Editing a Nanobody Against an Anti-Sigma Factor Antagonist

The target was an anti-sigma factor antagonist from a Gammaproteobacteria bacterium.

Target sequence: MNVSTEVNNTITVARLDGRLDAAAVRNYRDELKKTTEGLDKWMILNMENVDFIDSSGLGLIVSLVRNARENNADVAISNLSAQAQTLFELTRMTRIFSIYADENSALESLS

Starting nanobody, numbered sequentially along the chain: DVQLVESGGGLVQPGGSLRLSCAASESNFPNNIMAWYRQGPGEQRELVAVIVNEDITGYADSVKGRFTISRDNAKNMVYLLMSNLRPEDTAVYYCNRIGNKPWGQGTQVTVSS

Backbone model:
């Protein structure tokens, strides 16, 4: 998995590409956690190019949201596949995450 | 590839119960997010239950409170306990890993008085 990060009008956008699994957690957990500690207010996780997620990957997303909120910031998710959207809805993760159809919608709403 | 074998379906009266089983052949089964889907006649396949792990499960509103998903990681098995069955639960039931494209043959559940 690769991660690219940019700042757009004080909002940090992290774009995930590939498999969000145990290997991705090992490789990016510390970097992404550190990013949540330096946020102005919002990070958007763009998941458009995430083609696989397992229990480890889901755990990473939950931990990033929690860490951001502990630092008076938050994490939104954009571009979930239909399958991932249904997964989040059924497990009630839509109740605890801000979820947007695409990155532009998230940027418009959060700015 | 994940190979999936569903079993346990059958004919049952309204209000009855069935337990479906799914044998999954896969090397990293404990980390896989597993799900049960169903497809009624002329309908699209819909996700009805999902299990991330023993603590995190989810259910479609149509089955919530009546269906229970569980797993046995030592045996690479996923189960669906269906209670208080209704005629609208009639479908072919499939299990799958989230993100996997091939499907098993499924198991038919028919709820009829």
């Amino acid at each position: 998995m690769n991660v690219s990060t940019e700042v757009n009008n004080t909002i940090t956008v992290a774009r995930l590409d590939g498999r969000l699994d145990a290997a991705a957690v090992r490789n990016y957990r510390d970097e992404l956690k550190k990013t949540t500690e330096g946020l102005d207010k919002w990070m958007i996780l763009n998941m458009e190019n995430v083609d696989f997620i397992d229990s480890s990957g889901l755990g990473l997303i939950v931990s990033l949201v929690r860490n951001a909120r502990e630092n008076n910031a938050d994490v939104a998710i954009s571009n979930l596949s239909a399958q991932a959207q249904t997964l989040f809805e059924l497990t009630r993760m839509t109740r605890i995450f801000s979820i947007y159809a695409d990155e532009n919608s998230a940027l418009e709403s959060l700015s | 590839d994940v190979q999936l074998v569903e079993s346990g379906g059958g004919l049952v009266q309204p209000g009855g119960s069935l337990r479906l089983s799914c044998a999954a052949s896969e090397s990293n089964f404990p980390n896989n997010i597993m799900a049960w889907y169903r497809q009624g006649p002329g309908e699209q396949r819909e996700l009805v239950a999902v299990i991330v792990n023993e603590d995190i499960t989810g259910y479609a509103d149509s089955v919530k409170g009546r269906f229970t998903i569980s797993r046995d990681n030592a045996k690479n098995m996923v189960y669906l306990l269906m209670s208080n069955l209704r005629p609208e639960d009639t479908a072919v039931y499939y299990c799958n890993r989230i993100g996997n494209k091939p499907w098993g043959q499924g198991t038919q559940v028919t709820v009829s008085s």

All structures and binding effects described here were predicted by computation, and none was measured.

The first variant combined N31G in the binder's CDR1 with G58K in CDR2. N31 lay against target D54 and hydrogen-bonded through its backbone to target S55, while G58 grazed target L90 and T91. The result was a large predicted loss against the starting design, which remained the incumbent, the best design so far. No reliable binding pose emerged. Lysine may have been too bulky for the space beside the target, but the edits were not separated.

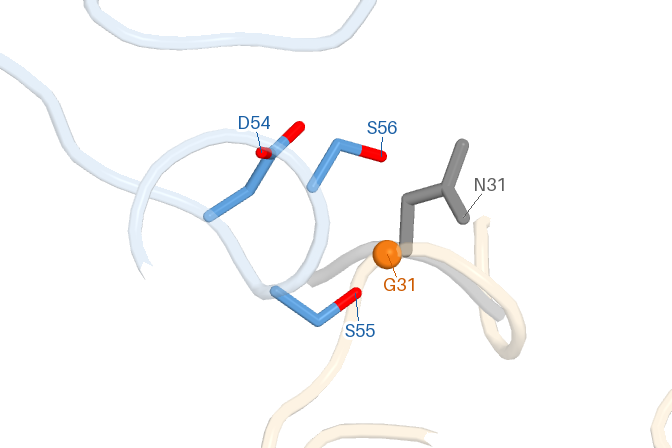
Binder N31G near target D54, S55 and S56, with the old side chain gray, the new one orange and target residues blue. Throughout, dashed lines are the polar contacts of just the one model drawn; the text counts only contacts that most of the models share.

Next, N28S was paired with Y59R. Binder N28 only brushed target D54, as Y59 did target L90. Predicted affinity was about the same, and neither edit was kept. S28 made no consistent contact and R59 still brushed L90, suggesting that both positions were peripheral.

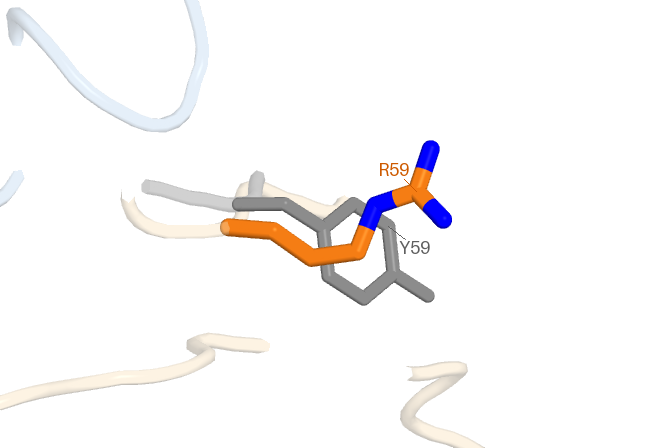
Binder Y59R, with no target residue close enough to be drawn.

V52A and Y59K were then made together in CDR2. Binder V52 rested on target S55 and L58, whereas Y59 had only its light contact with target L90. The modelled interaction got weaker. A52 hardly reached valine's partners, K59 stayed marginal, and binder G99 lost its backbone hydrogen bond to target Q83. Reduced packing at binder position 52 was the likelier cause, though it was not isolated.

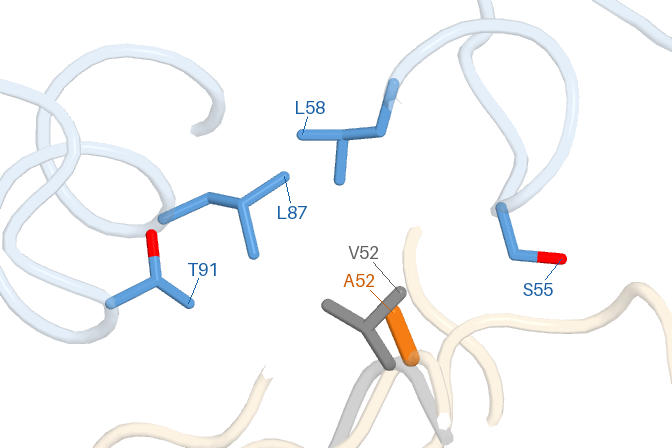
Binder V52A with target S55, L58, L87 and T91.

V52Y, made alone, put an aromatic ring in place of the same binder valine beside target S55 and L58. Predicted affinity fell sharply, and the nanobody could not be placed with confidence. A site that accommodated valine probably had too little room for a long, rigid ring.

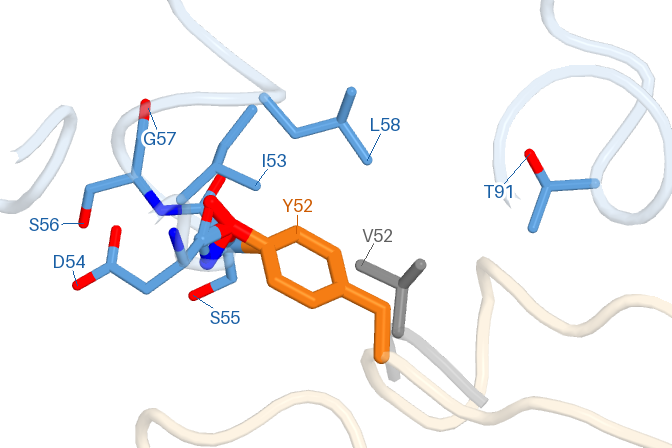
Binder V52Y with target I53, D54, S55, S56, G57, L58 and T91.

I56D replaced a CDR2 isoleucine that leaned on target T91 and M93. This variant was far inferior by the score. The aspartate only skimmed those residues, and binder R97 now lay near the like charge of target R19. A short, charged side chain was presumably a poor substitute for hydrocarbon against methionine and the threonine methyl group.

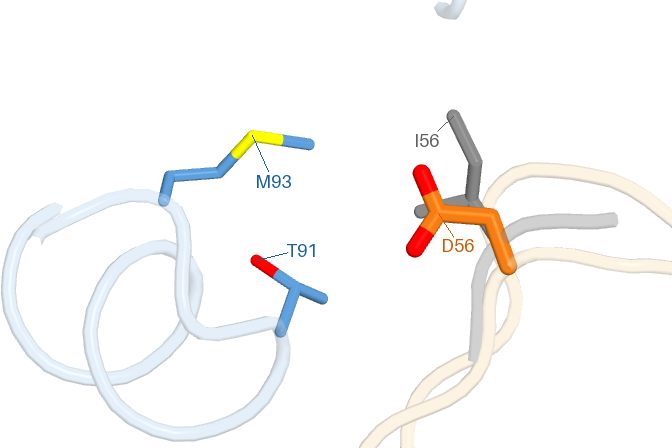
Binder I56D with target T91 and M93.

In CDR3, I98D changed an isoleucine that lay against target Q83. The edit was predicted to be damaging. D98 formed a backbone hydrogen bond to Q83, but binder G99 lost its own, and binder I33 no longer packed against target S55. The new bond apparently did not make up for the contacts given up.

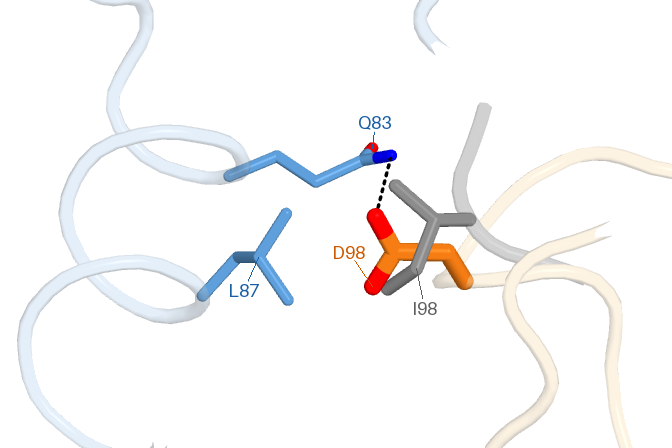
Binder I98D with target Q83 and L87.

Another variant joined N31G to G99N. Binder N31 touched target D54 and bonded to S55, and G99 in CDR3 bonded through its backbone to target Q83. The pair gave a predicted loss. G31 kept the S55 bonds without the D54 packing, while N99 traded Q83 for contact with target F52 and a hydrogen bond to the backbone of target I53. Either a more flexible CDR1 or a rearranged CDR3 could have been responsible.

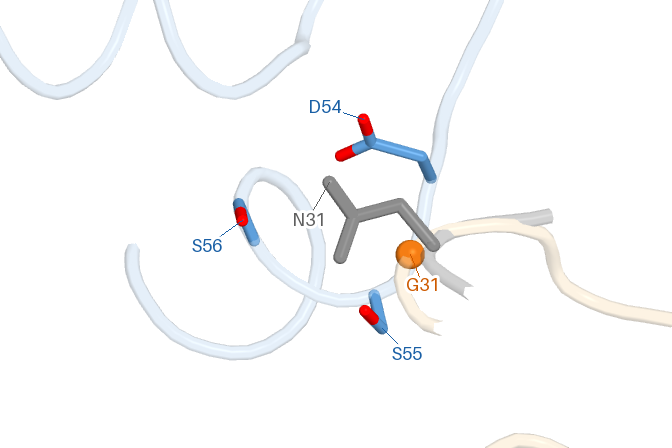
Binder N31G with target D54, S55 and S56.

I56E and I98T altered two binder isoleucines at once, the first in contact with target T91 and M93, the second with target Q83. The modelled interaction became much weaker. E56 found no lasting partner, although T98 bonded to the backbone of target I53 and met target L87. Binder I33 also reached I53, but G99 lost its Q83 bond and R97 again approached target R19. The parallel with I56D suggested that an acid suited binder position 56 poorly, though I98T may have contributed.

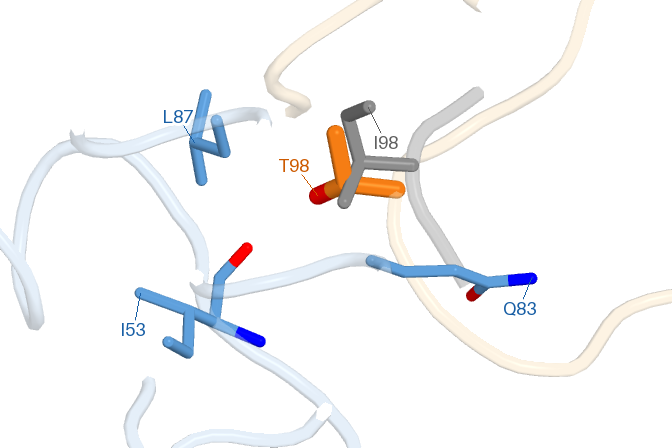
Binder I98T with target I53, Q83 and L87.

N31S shortened the binder side chain that lay against target D54, at the residue bonded to target S55. It was predicted to be tolerated, with no clear gain, and the starting design stayed the incumbent. Serine gave up the D54 packing but preserved the S55 bonds, so the backbone seemed to matter more here than the asparagine side chain.

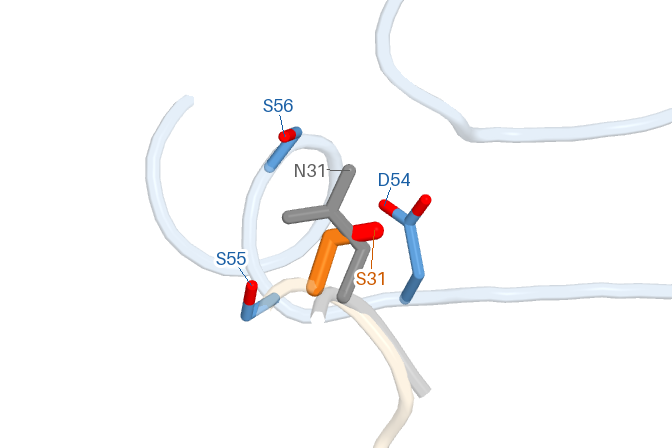
Binder N31S with target D54, S55 and S56.

R97Y exchanged a CDR3 arginine that rested on target F52. Predicted affinity rose, and this variant became the incumbent. Tyrosine packed against the same phenylalanine, so the contacts alone did not explain the gain. Plausibly an aromatic ring matched F52 better, and it also removed a positive charge that had come close to target R19 in two earlier variants.

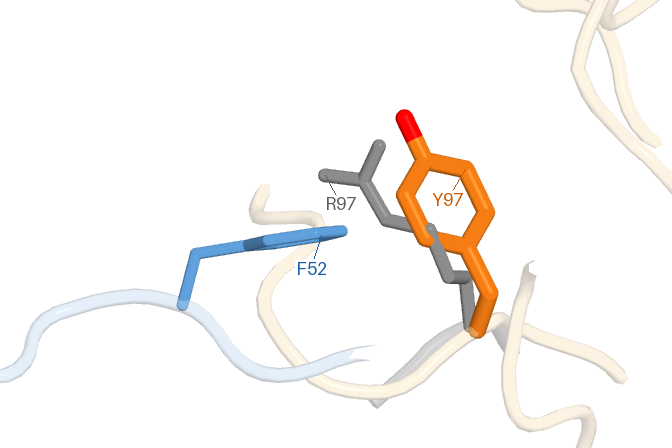
Binder R97Y with target F52.

With Y97 in place, I33H changed a CDR1 residue that had contacted target D54, S55 and L87 in the starting design. A large predicted loss followed, with no dependable model of the complex. The flat, polar imidazole probably could not reproduce the fit of a branched hydrocarbon against L87.

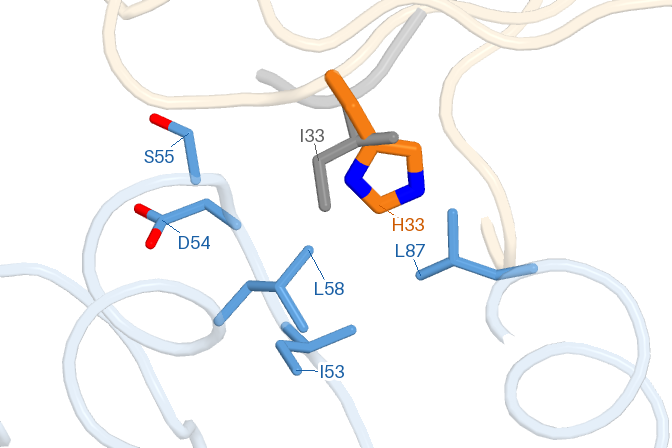
Binder I33H, overlaid on the incumbent's pose, with target I53, D54, S55, L58 and L87.

G58S added a small side chain to the binder glycine that grazed target L90 and T91. The edit was predicted to be severely damaging, and no trustworthy pose was found. Glycine may have allowed a close approach to the target helix, or a backbone conformation that other residues adopt less easily.

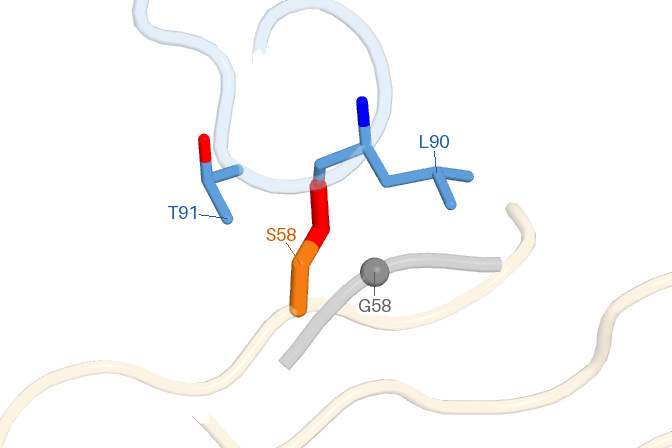
Binder G58S with target L90 and T91.

V52G removed the binder side chain that sat on target S55 and L58. Predicted affinity dropped steeply, and the binding mode became uncertain. Taken with the alanine and tyrosine variants, this suggested a site that needed filling but limited the size or shape of its occupant.

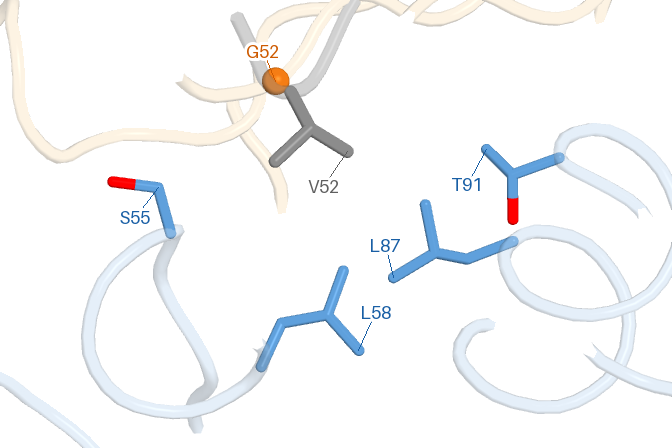
Binder V52G, overlaid on the incumbent's pose, with target S55, L58, L87 and T91.

G58W placed a large hydrophobic ring where the binder glycine had lightly met target L90 and T91. By the score, it was far inferior to the incumbent, again without a reliable pose. Charged, small polar and aromatic replacements had now fared alike, implying that any side chain was hard to accommodate there.

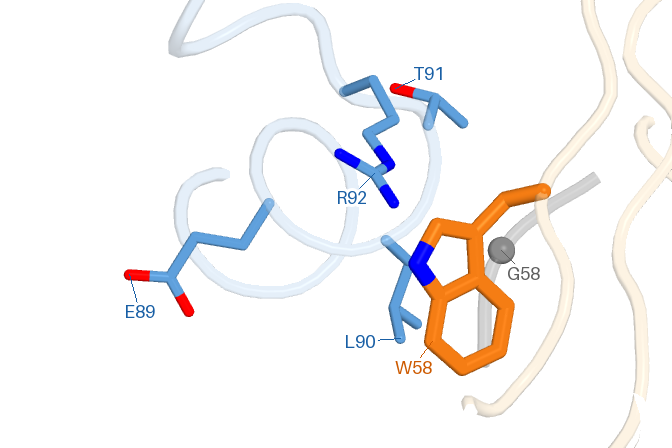
Binder G58W with target E89, L90, T91 and R92.

N31L was then combined with V52I. Binder N31 touched target D54 and bonded to S55, while V52 lay on target S55 and L58. The modelled interaction got stronger, and both edits passed into the new incumbent. L31 retained the backbone bonds to S55, and I52 packed against target L58, L87 and T91. One extra carbon plausibly filled that hydrophobic site more completely, but neither edit was tested alone.

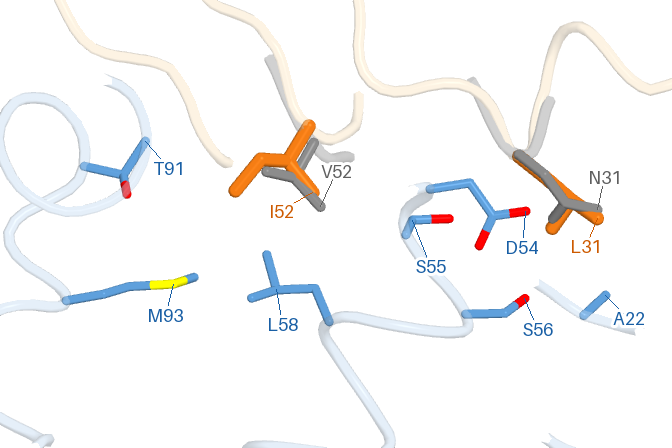
Binder V52I and N31L with target A22, D54, S55, S56, L58, T91 and M93.

N32A trimmed a CDR1 asparagine that made only glancing contact with target F52 and D54. It was predicted to be advantageous and was carried forward. Alanine merely brushed D54, and no new contact at this position accounted for the improvement.

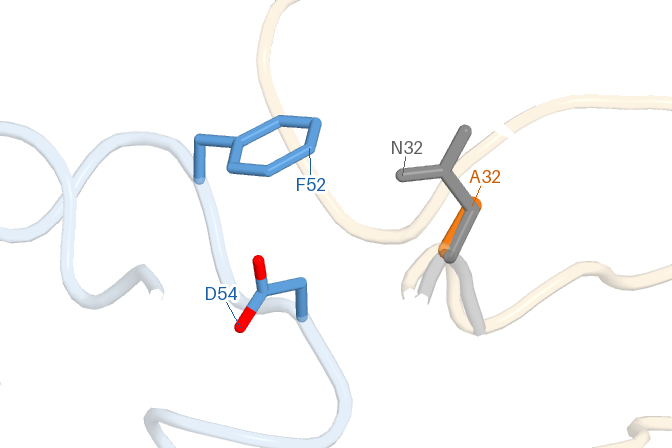
Binder N32A with target F52 and D54.

N28K and I33R introduced two positive charges into CDR1. In the incumbent, binder N28 had no regular target contact, while I33 nestled against target I53, D54, S55, L58 and L87. Predicted affinity fell heavily, no credible pose remained, and the incumbent stood. Arginine among those largely hydrophobic neighbours was the likelier cause, in keeping with I33H, although N28K could not be excluded.

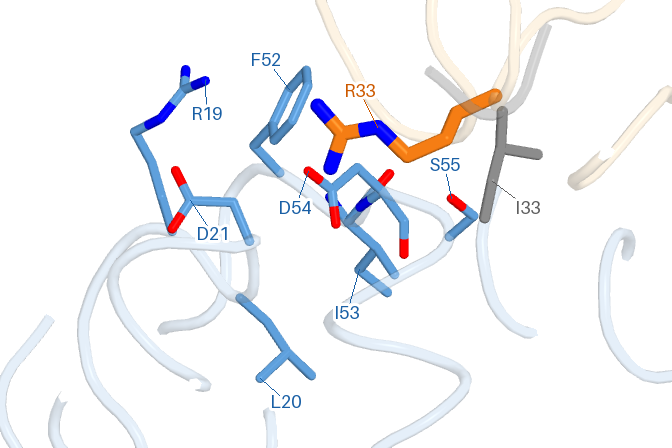
Binder I33R, overlaid on the incumbent's pose, with target R19, L20, D21, F52, I53, D54 and S55.

The best design overall carried N31L, N32A, V52I and R97Y. It was far superior to the start by the score, and its interface was modelled with confidence.

Final nanobody: DVQLVESGGGLVQPGGSLRLSCAASESNFPLAIMAWYRQGPGEQRELVAVIINEDITGYADSVKGRFTISRDNAKNMVYLLMSNLRPEDTAVYYCNYIGNKPWGQGTQVTVSS

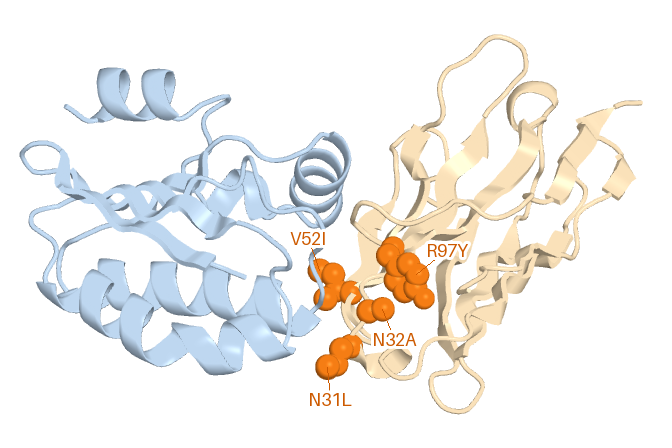
The final complex, with the target pale blue, the binder pale orange and the side chains that differ from the start as orange spheres.

For this target, the predictions favored aliphatic side chains of moderate size against the helical surface around L58, L87 and T91. Binder I33, I52 and I56 covered that surface, supported by V50 on target L87 and framework L47 on target T86, with glycine preferred at binder position 58. In CDR3, they favored tyrosine at 97 against target F52 and isoleucine at 98 against target Q83 and L87.

Hydrogen bonds, mostly from the binder's backbone, completed the modelled interface: binder L31 to target S55, I98 to target I53, N100 to target D51, and both G99 and Y37 to target Q83. Binder position 31 kept its bonds with several different side chains, alanine was favored at 32, and 28 and 59 appeared peripheral. The predictions argued against histidine or arginine at binder position 33, very small or aromatic residues at 52, acids at 56 or 98, and side chains at 58. Binder K64 and K101 remained near the like charges of target R92 and R19, respectively, and whether relieving those pairings would help was not tested.